Q: The subject is a nanobody designed against a YCII-related domain-containing protein from Actinomycetota.

Target sequence: MFLLRATYNRPIEEVDQLLEGHKAWIMKNFDEGRILLTARQVPLTGGIILARGESAEEMWAMLEEDPFKSSGMADYEVLEYAPVRAAEGVEGLLED

Starting nanobody: QVQLVESGGGSVQPGESLRLSCQASGRDFSSYSMAWYRQAPGKQRELVARILPSGSTIYGDSAWGRFTISRDNTRNTVYLQMTSLNVEDTAVYYCNGRLYPKNLSVRPEKYWGRGTQVTVSS

Predicted structure:
């Protein structure tokens, strides 16, 4: 389980210019079952992505296809978590 | 439910090439994220290459530019074409399969093959 935390390097008005490409990248990875959740930070200085994969290397490869990352508009952190408990109905968040 | 069988390993000299194959048995191969990992004696297992259901590929640092992963969904097979082999590529190579169901009440699936030995020596 990975938490991908984005921090914007530029004003939100400039970030919004890449939003369509960013959304397309998100939807592709949702369809592949790799992204589970995206959320905006409040106040809006960035966001998070909750993702599944085998390694941080896989996450960095996925992020290089994100227009926010490849343009330098946002910096990412990749944090790995081993899920311990999940609510009923979302047990699929648990991994070996 | 899914079994993975690697083949194509063997002994070669530095600079030579090998092609590894992994045959998957079971259903829905095209939905699996397929990968090659390797483990040398005394080292941790590391990613060599991954190919997603979309055909997108991810390469580990050691494989960059020398190795190519591909898949044939009609034959339920994933390949690793290795070129310019060197002694540091000596390892057991493992096939891996992962399925990430969109239904979050279902756990992800993970399968490993038994491995195939690759030995590079002069």
């Amino acid at each position: 389980m990975f938490l991908l935390r984005a921090t914007y390097n530029r004003p939100i008005e400039e970030v919004d210019q890449l939003l369509e490409g960013h959304k397309a990248w998100i939807m592709k990875n949702f369809d592949e079952g790799r992204i589970l959740l995206t959320a905006r930070q409040v106040p809006l200085t960035g966001g998070i992505i909750l993702a599944r994969g085998e390694s941080a290397e896989e996450m960095w490869a996925m992020l290089e296809e994100d227009p926010f990352k490849s343009s330098g508009m946002a910096d990412y952190e990749v944090l790995e978590y081993a899920p311990v408990r999940a609510a009923e109905g979302v047990e699929g968040l648990l991994e070996d | 439910q899914v079994q993975l069988v690697e083949s194509g390993g063997g002994s070669v000299q530095p600079g030579e090439s090998l092609r590894l194959s992994c045959q998957a048995s079971g259903r829905d191969f095209s939905s699996y994220s397929m990968a090659w990992y390797r483990q040398a004696p005394g080292k941790q297992r590391e990613l060599v290459a991954r190919i997603l259901p979309s055909g997108s590929t991810i390469y580990g640092d050691s494989a960059w530019g020398r190795f190519t992963i591909s898949r044939d969904n009609t034959r339920n097979t994933v390949y690793l074409q290795m070129t310019s082999l060197n002694v540091e590529d000596t390892a057991v190579y493992y096939c891996n399969g992962r399925l990430y169901p969109k239904n979050l009440s279902v756990r992800p699936e993970k399968y490993w093959g038994r491995g195939t030995q690759v030995t590079v020596s002069s």

How does this design sit on the target?

A: All structures and binding outcomes here come from computation, and none is measured. Numbering is sequential along each chain, with no antibody scheme.

The binder's CDR2 lies against the target's R34, E54, E58 and A61. In CDR3, binder R98 pairs with target E54 and E95, while Y100 and P101 meet the target loop around R52. Binder residues 104 to 108 follow the target's C-terminal stretch, from G89 to L94. Every substitution is in the binder, and each trial builds on the running best, initially this design.

Q: What does Y100W/L104R do?

A: It is predicted to destabilize the complex severely. Binder Y100 packs against target G33, R52 and G53 and hydrogen-bonds to E54. Binder L104 rests on target V90, with backbone hydrogen bonds to E91 and G92. The variant has no reliable pose. A larger ring may fit poorly, or a charge may not suit the valine, but the effects cannot be separated.

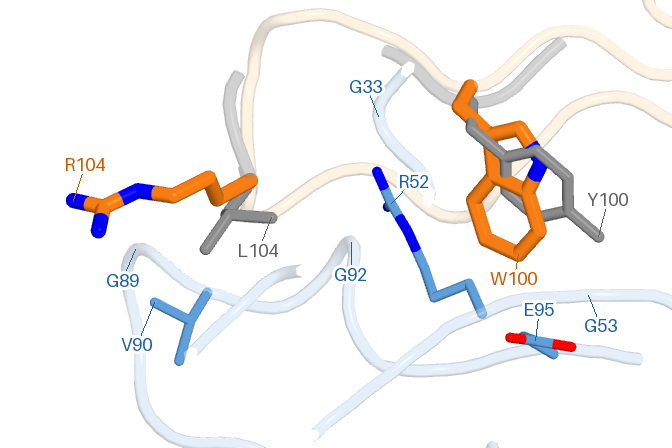
Y100W/L104R laid onto the earlier pose near target G33, R52 and V90, with old side chains gray, new ones orange and target residues blue. In every panel, a dashed line is a polar contact in that particular model; only those that persist from model to model count as bonds in the text.

Q: How does L52Y/V106T/P108G fare?

A: It is inferior by the score. In the starting design, binder L52 lies against target R34, and binder P108 covers target G92, which V106 only grazes. The new placement is uncertain. Glycine could loosen CDR3, though no substitution can be singled out.

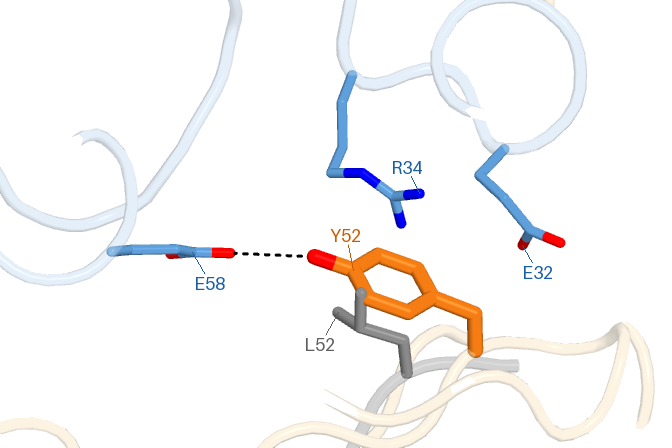
L52Y beside target E32, R34 and E58.

Q: And Y100A?

A: This is expected to be a much weaker binder, and it cannot be placed with confidence. Alanine has neither the ring that covers target G33, R52 and G53 nor the hydroxyl for a bond to E54. As the only change, it suggests that the interface depends heavily on this tyrosine.

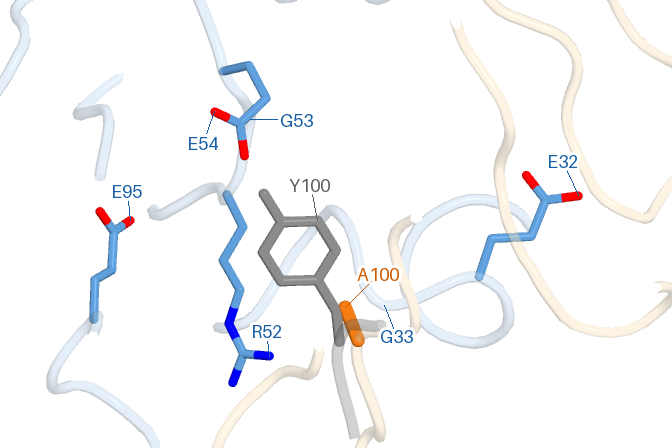
Y100A among target G33, R52, G53 and E54.

Q: What happens with R50N?

A: It is predicted to be harmless but no better, so it is not kept. Binder R50 packs against target E54 and forms a salt bridge with E58, whereas asparagine only brushes R34 and E58. Binder R98 also loses its pairing with target E95, and binder Y100 its contact with G53 and bond to E54. The contacts do not explain why these losses cost so little, but the arginine appears dispensable.

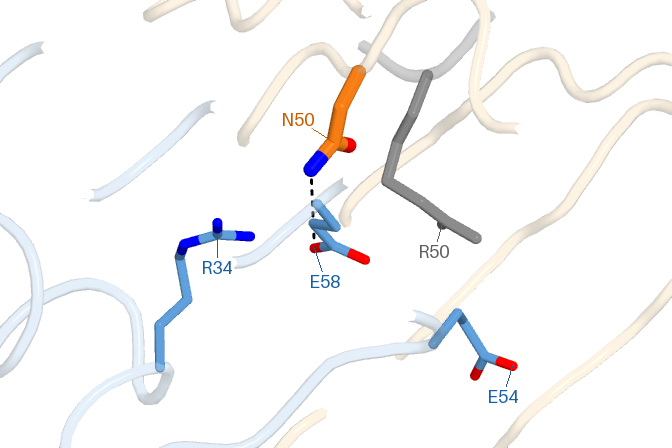
R50N near target R34, E54 and E58.

Q: What about R98K/L104Q/P108G?

A: Binding is predicted to weaken sharply, with no dependable pose. Lysine keeps the charge of binder R98 but may not bridge target E54 and E95 as arginine does. Glutamine puts a polar group where leucine meets target V90, and glycine removes the ring over G92. Any of these could contribute.

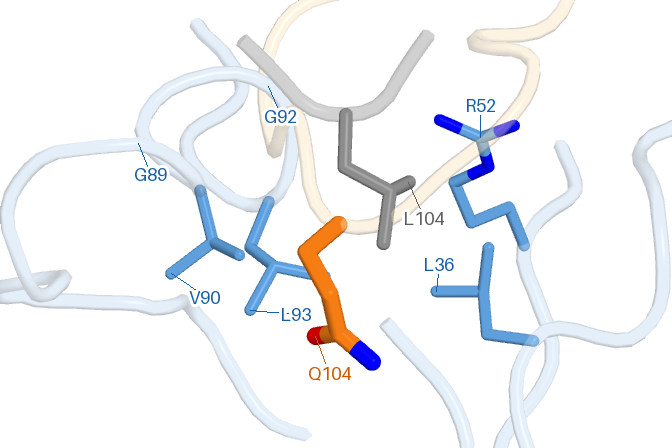
L104Q laid onto the earlier pose, near target L36, V90 and G92.

Q: How does Y100R/P101A turn out?

A: The pair is predicted to be very harmful, and its arrangement on the target is unresolved. Arginine replaces an aromatic ring with a positive charge beside target R52. Alanine frees the backbone at binder position 101, which hydrogen-bonds to that same residue. Losing the tyrosine could be enough, judging by Y100A.

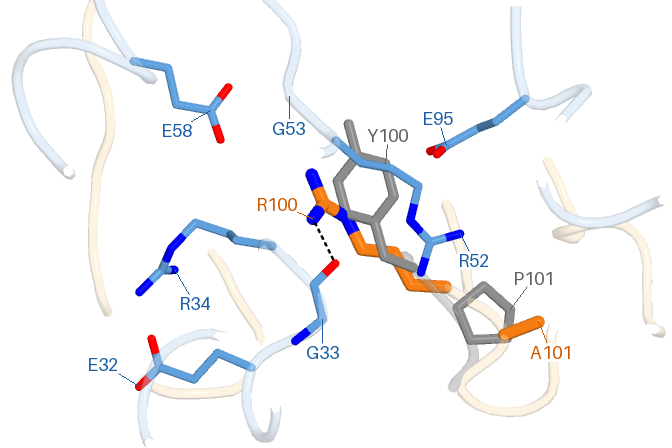
Y100R/P101A around target G33, R52 and G53.

Q: What is the result of L52F/S56I/P108I?

A: The variant is expected to be a weaker binder. Larger nonpolar side chains replace binder L52 at target R34, binder S56 at the edge of target K28, and binder P108 at target G92. Without a trustworthy pose, the cause remains open.

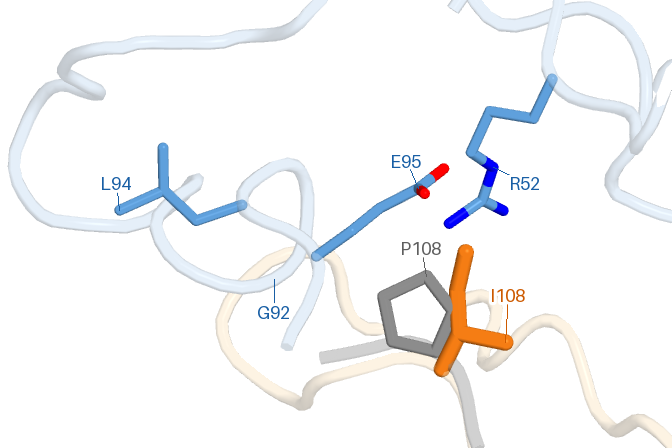
P108I near target G92, L94 and E95.

Q: And P101L?

A: It is predicted to destabilize the complex, leaving the pose in doubt. Binder P101 hydrogen-bonds to target R52 through its backbone. Leucine could in principle do the same, so proline's contribution may be to hold the loop in a suitable shape.

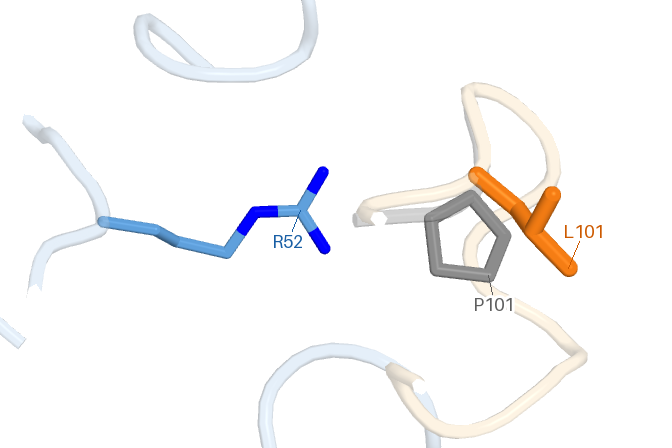
P101L next to target R52.

Q: What comes of L52Y/P53S/K110R?

A: This is superior by the score and becomes the running best. Binder Y52 packs against target R34 as leucine did, and position 53 has no steady contact before or after. Where binder K110 only skims target E54 and D96, arginine packs against E54 and forms a salt bridge with it.

Binder framework residue Y37 also gains contact with target E54 and S55, including a hydrogen bond to S55. Meanwhile, binder R50 and R98 stop packing against E54, and Y100 loses its bond to it. The new salt bridge is a plausible source of the gain, but no trial isolates it.

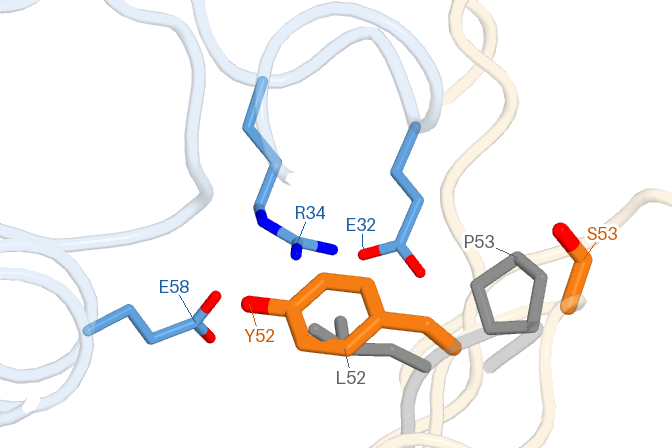
L52Y/P53S near target E32, R34 and E58.

Q: What does R98N/P108D do to that design?

A: It is predicted to weaken binding greatly, and no convincing pose emerges. Asparagine cannot keep the salt bridge from binder R98 to target E54. Aspartate replaces the proline over target G92 with a negative charge near an acidic tail. Both changes plausibly make the charges less complementary.

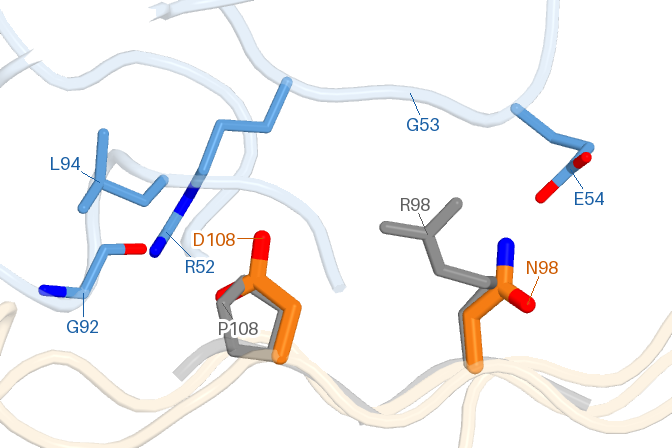
R98N/P108D laid onto the earlier pose, near target E54, G92 and L94.

Q: How about S56E/T57K/P108A?

A: It is far inferior by the score. Binder S56 lightly touches target K28 and E32, binder T57 grazes target E65, and binder P108 covers target G92. The new charges could in principle pair with K28 and E65, although glutamate might also repel E32. The pose is too uncertain to explain the loss.

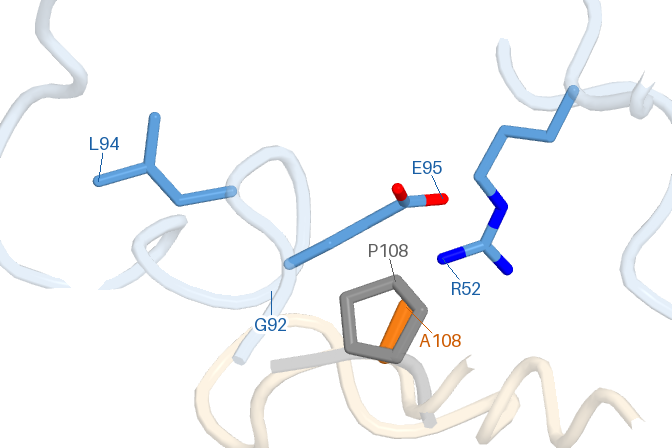
P108A near target G92, L94 and E95.

Q: What is the outcome for V106T/P108S?

A: The pair is predicted to stabilize the complex, and both substitutions join the running best. Binder T106 only grazes target G92, like the valine before it. Binder S108 gives up proline's packing on G92 for faint contact with target G92, E95 and D96. Nearby, binder S105 gains a backbone-to-backbone hydrogen bond with target G89. The loop may be settling better along the target, though neither substitution can take the credit alone.

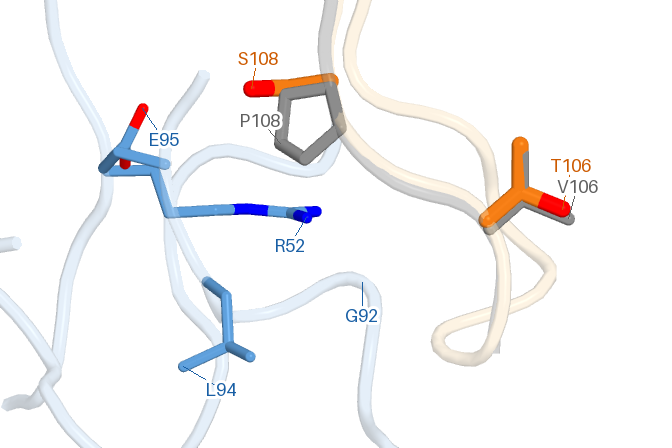
V106T/P108S beside target G92, L94 and E95.

Q: And S54N/P101Y/R110H?

A: These are predicted to be strongly harmful, with no credible placement. Binder S54 hydrogen-bonds to target E32 in the running best, and asparagine has a different reach. Tyrosine replaces the rigid proline at the edge of target R52. Histidine, short and mostly neutral, is unlikely to preserve the salt bridge from binder R110 to target E54. Their separate shares are unknown.

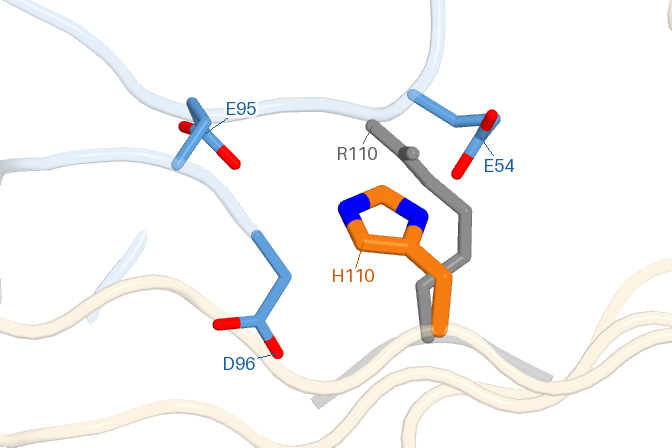
R110H laid onto the earlier pose, near target E54, E95 and D96.

Q: How does R50K/R107H do?

A: A much weaker binder is expected, and its position is unclear. Binder R50 packs against target E58 and pairs with its charge, while binder R107 lies on target L94. Lysine keeps the first charge, and histidine shortens and largely neutralizes the second side chain. The earlier tolerance of R50N casts suspicion on R107H, but that trial involves another substitution in another background.

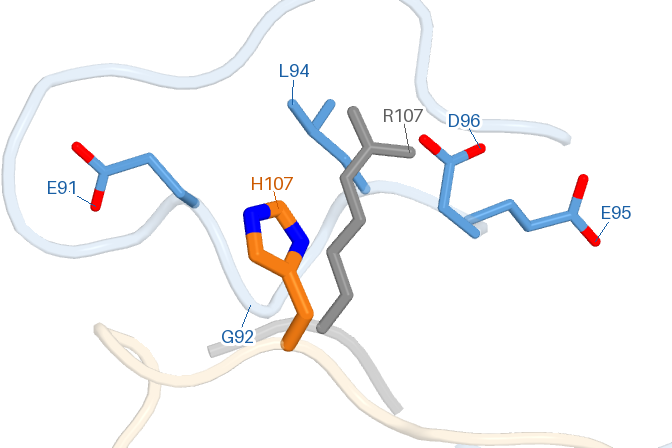
R107H near target G92, L94 and D96.

Q: What about S56D/S108A?

A: It is inferior by the score. Binder D56 turns serine's hydrogen bond with target K28 into a salt bridge, but also sits close to the like charge of target E32. Binder A108 has no hydroxyl and only brushes target G92 and L94, while binder L104 gains packing on target L93. Repulsion or the lost hydroxyl may outweigh the added contacts.

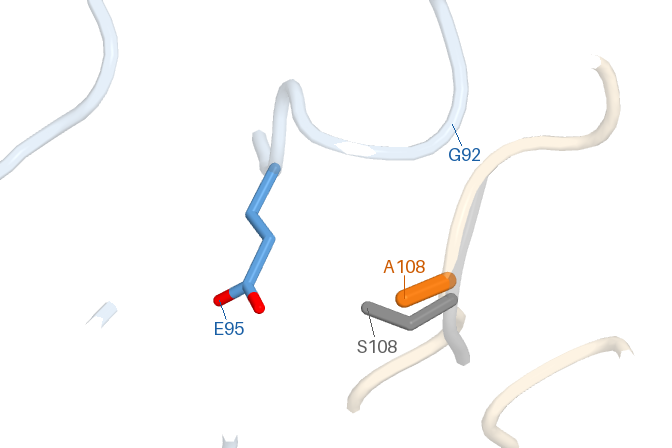
S108A beside target G92 and E95.

Q: What happens with R50L?

A: It is predicted to strengthen binding and becomes the running best. The salt bridge to target E58 disappears, and leucine packs against both R34 and E58. Binder S33 gains a hydrogen bond to target R34, and binder Y52 gains packing on target K28 and a hydrogen bond to N29. Binder I58 loses contact with target E58, and binder Y100 loses a bond to the target's G53 backbone.

The substitution stands alone, so the gain is its own. Leucine probably suits the nonpolar stems of the target's charged side chains, which asparagine hardly touches, and it removes a positive charge near R34.

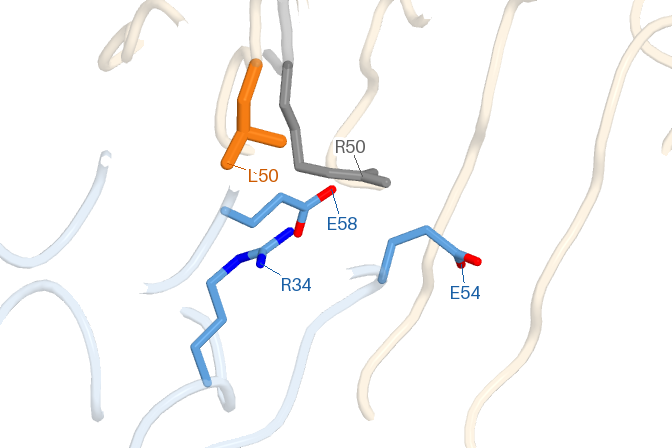
R50L among target R34, E54 and E58.

Q: Which design is best overall?

A: The one carrying R50L/L52Y/P53S/V106T/P108S/K110R. It has a confidently modelled interface and is expected to be a much stronger binder than the start.

Final nanobody: QVQLVESGGGSVQPGESLRLSCQASGRDFSSYSMAWYRQAPGKQRELVALIYSSGSTIYGDSAWGRFTISRDNTRNTVYLQMTSLNVEDTAVYYCNGRLYPKNLSTRSERYWGRGTQVTVSS

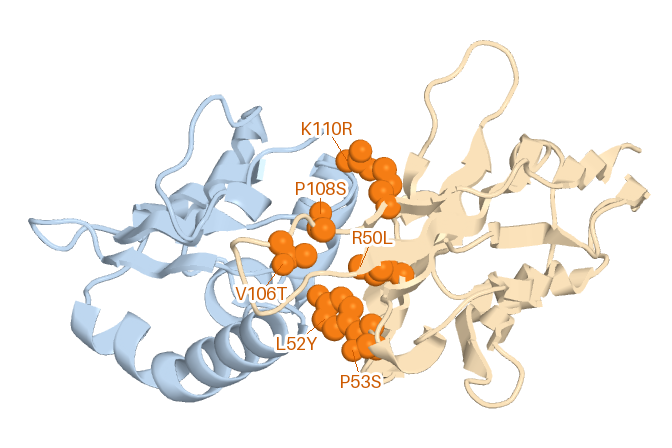
The final complex, with the target pale blue, the binder pale orange and side chains that differ from the start as orange spheres.

Q: What does this target want from a binder?

A: The predictions favor tyrosine at binder position 100, covering target G33, R34 and R52, with proline at 101 and leucine at 50. These preferences rest on single substitutions.

The rest is inferred from combined changes and the final pose. Target E54 is met by arginines at binder positions 98 and 110 and by framework Y37. Binder Y52 spreads over target K28, N29, E32 and R34, and serines 53 and 54 hydrogen-bond to E32. Along the target's tail, binder L104 offers a nonpolar side chain to L36 and V90, the backbones of L104 and S105 pair with G92 and G89, and R107 reaches D96. Small polar residues are accommodated at binder positions 106 and 108.

The predictions argue against replacing binder Y100 or P101. More tentatively, they disfavor polar side chains at 104, acidic ones at 56 or 108, and giving up the arginines at 98, 107 and 110. Even on this acidic surface, a salt bridge is not always the preferred contact: at binder position 50, nonpolar packing is predicted to serve better.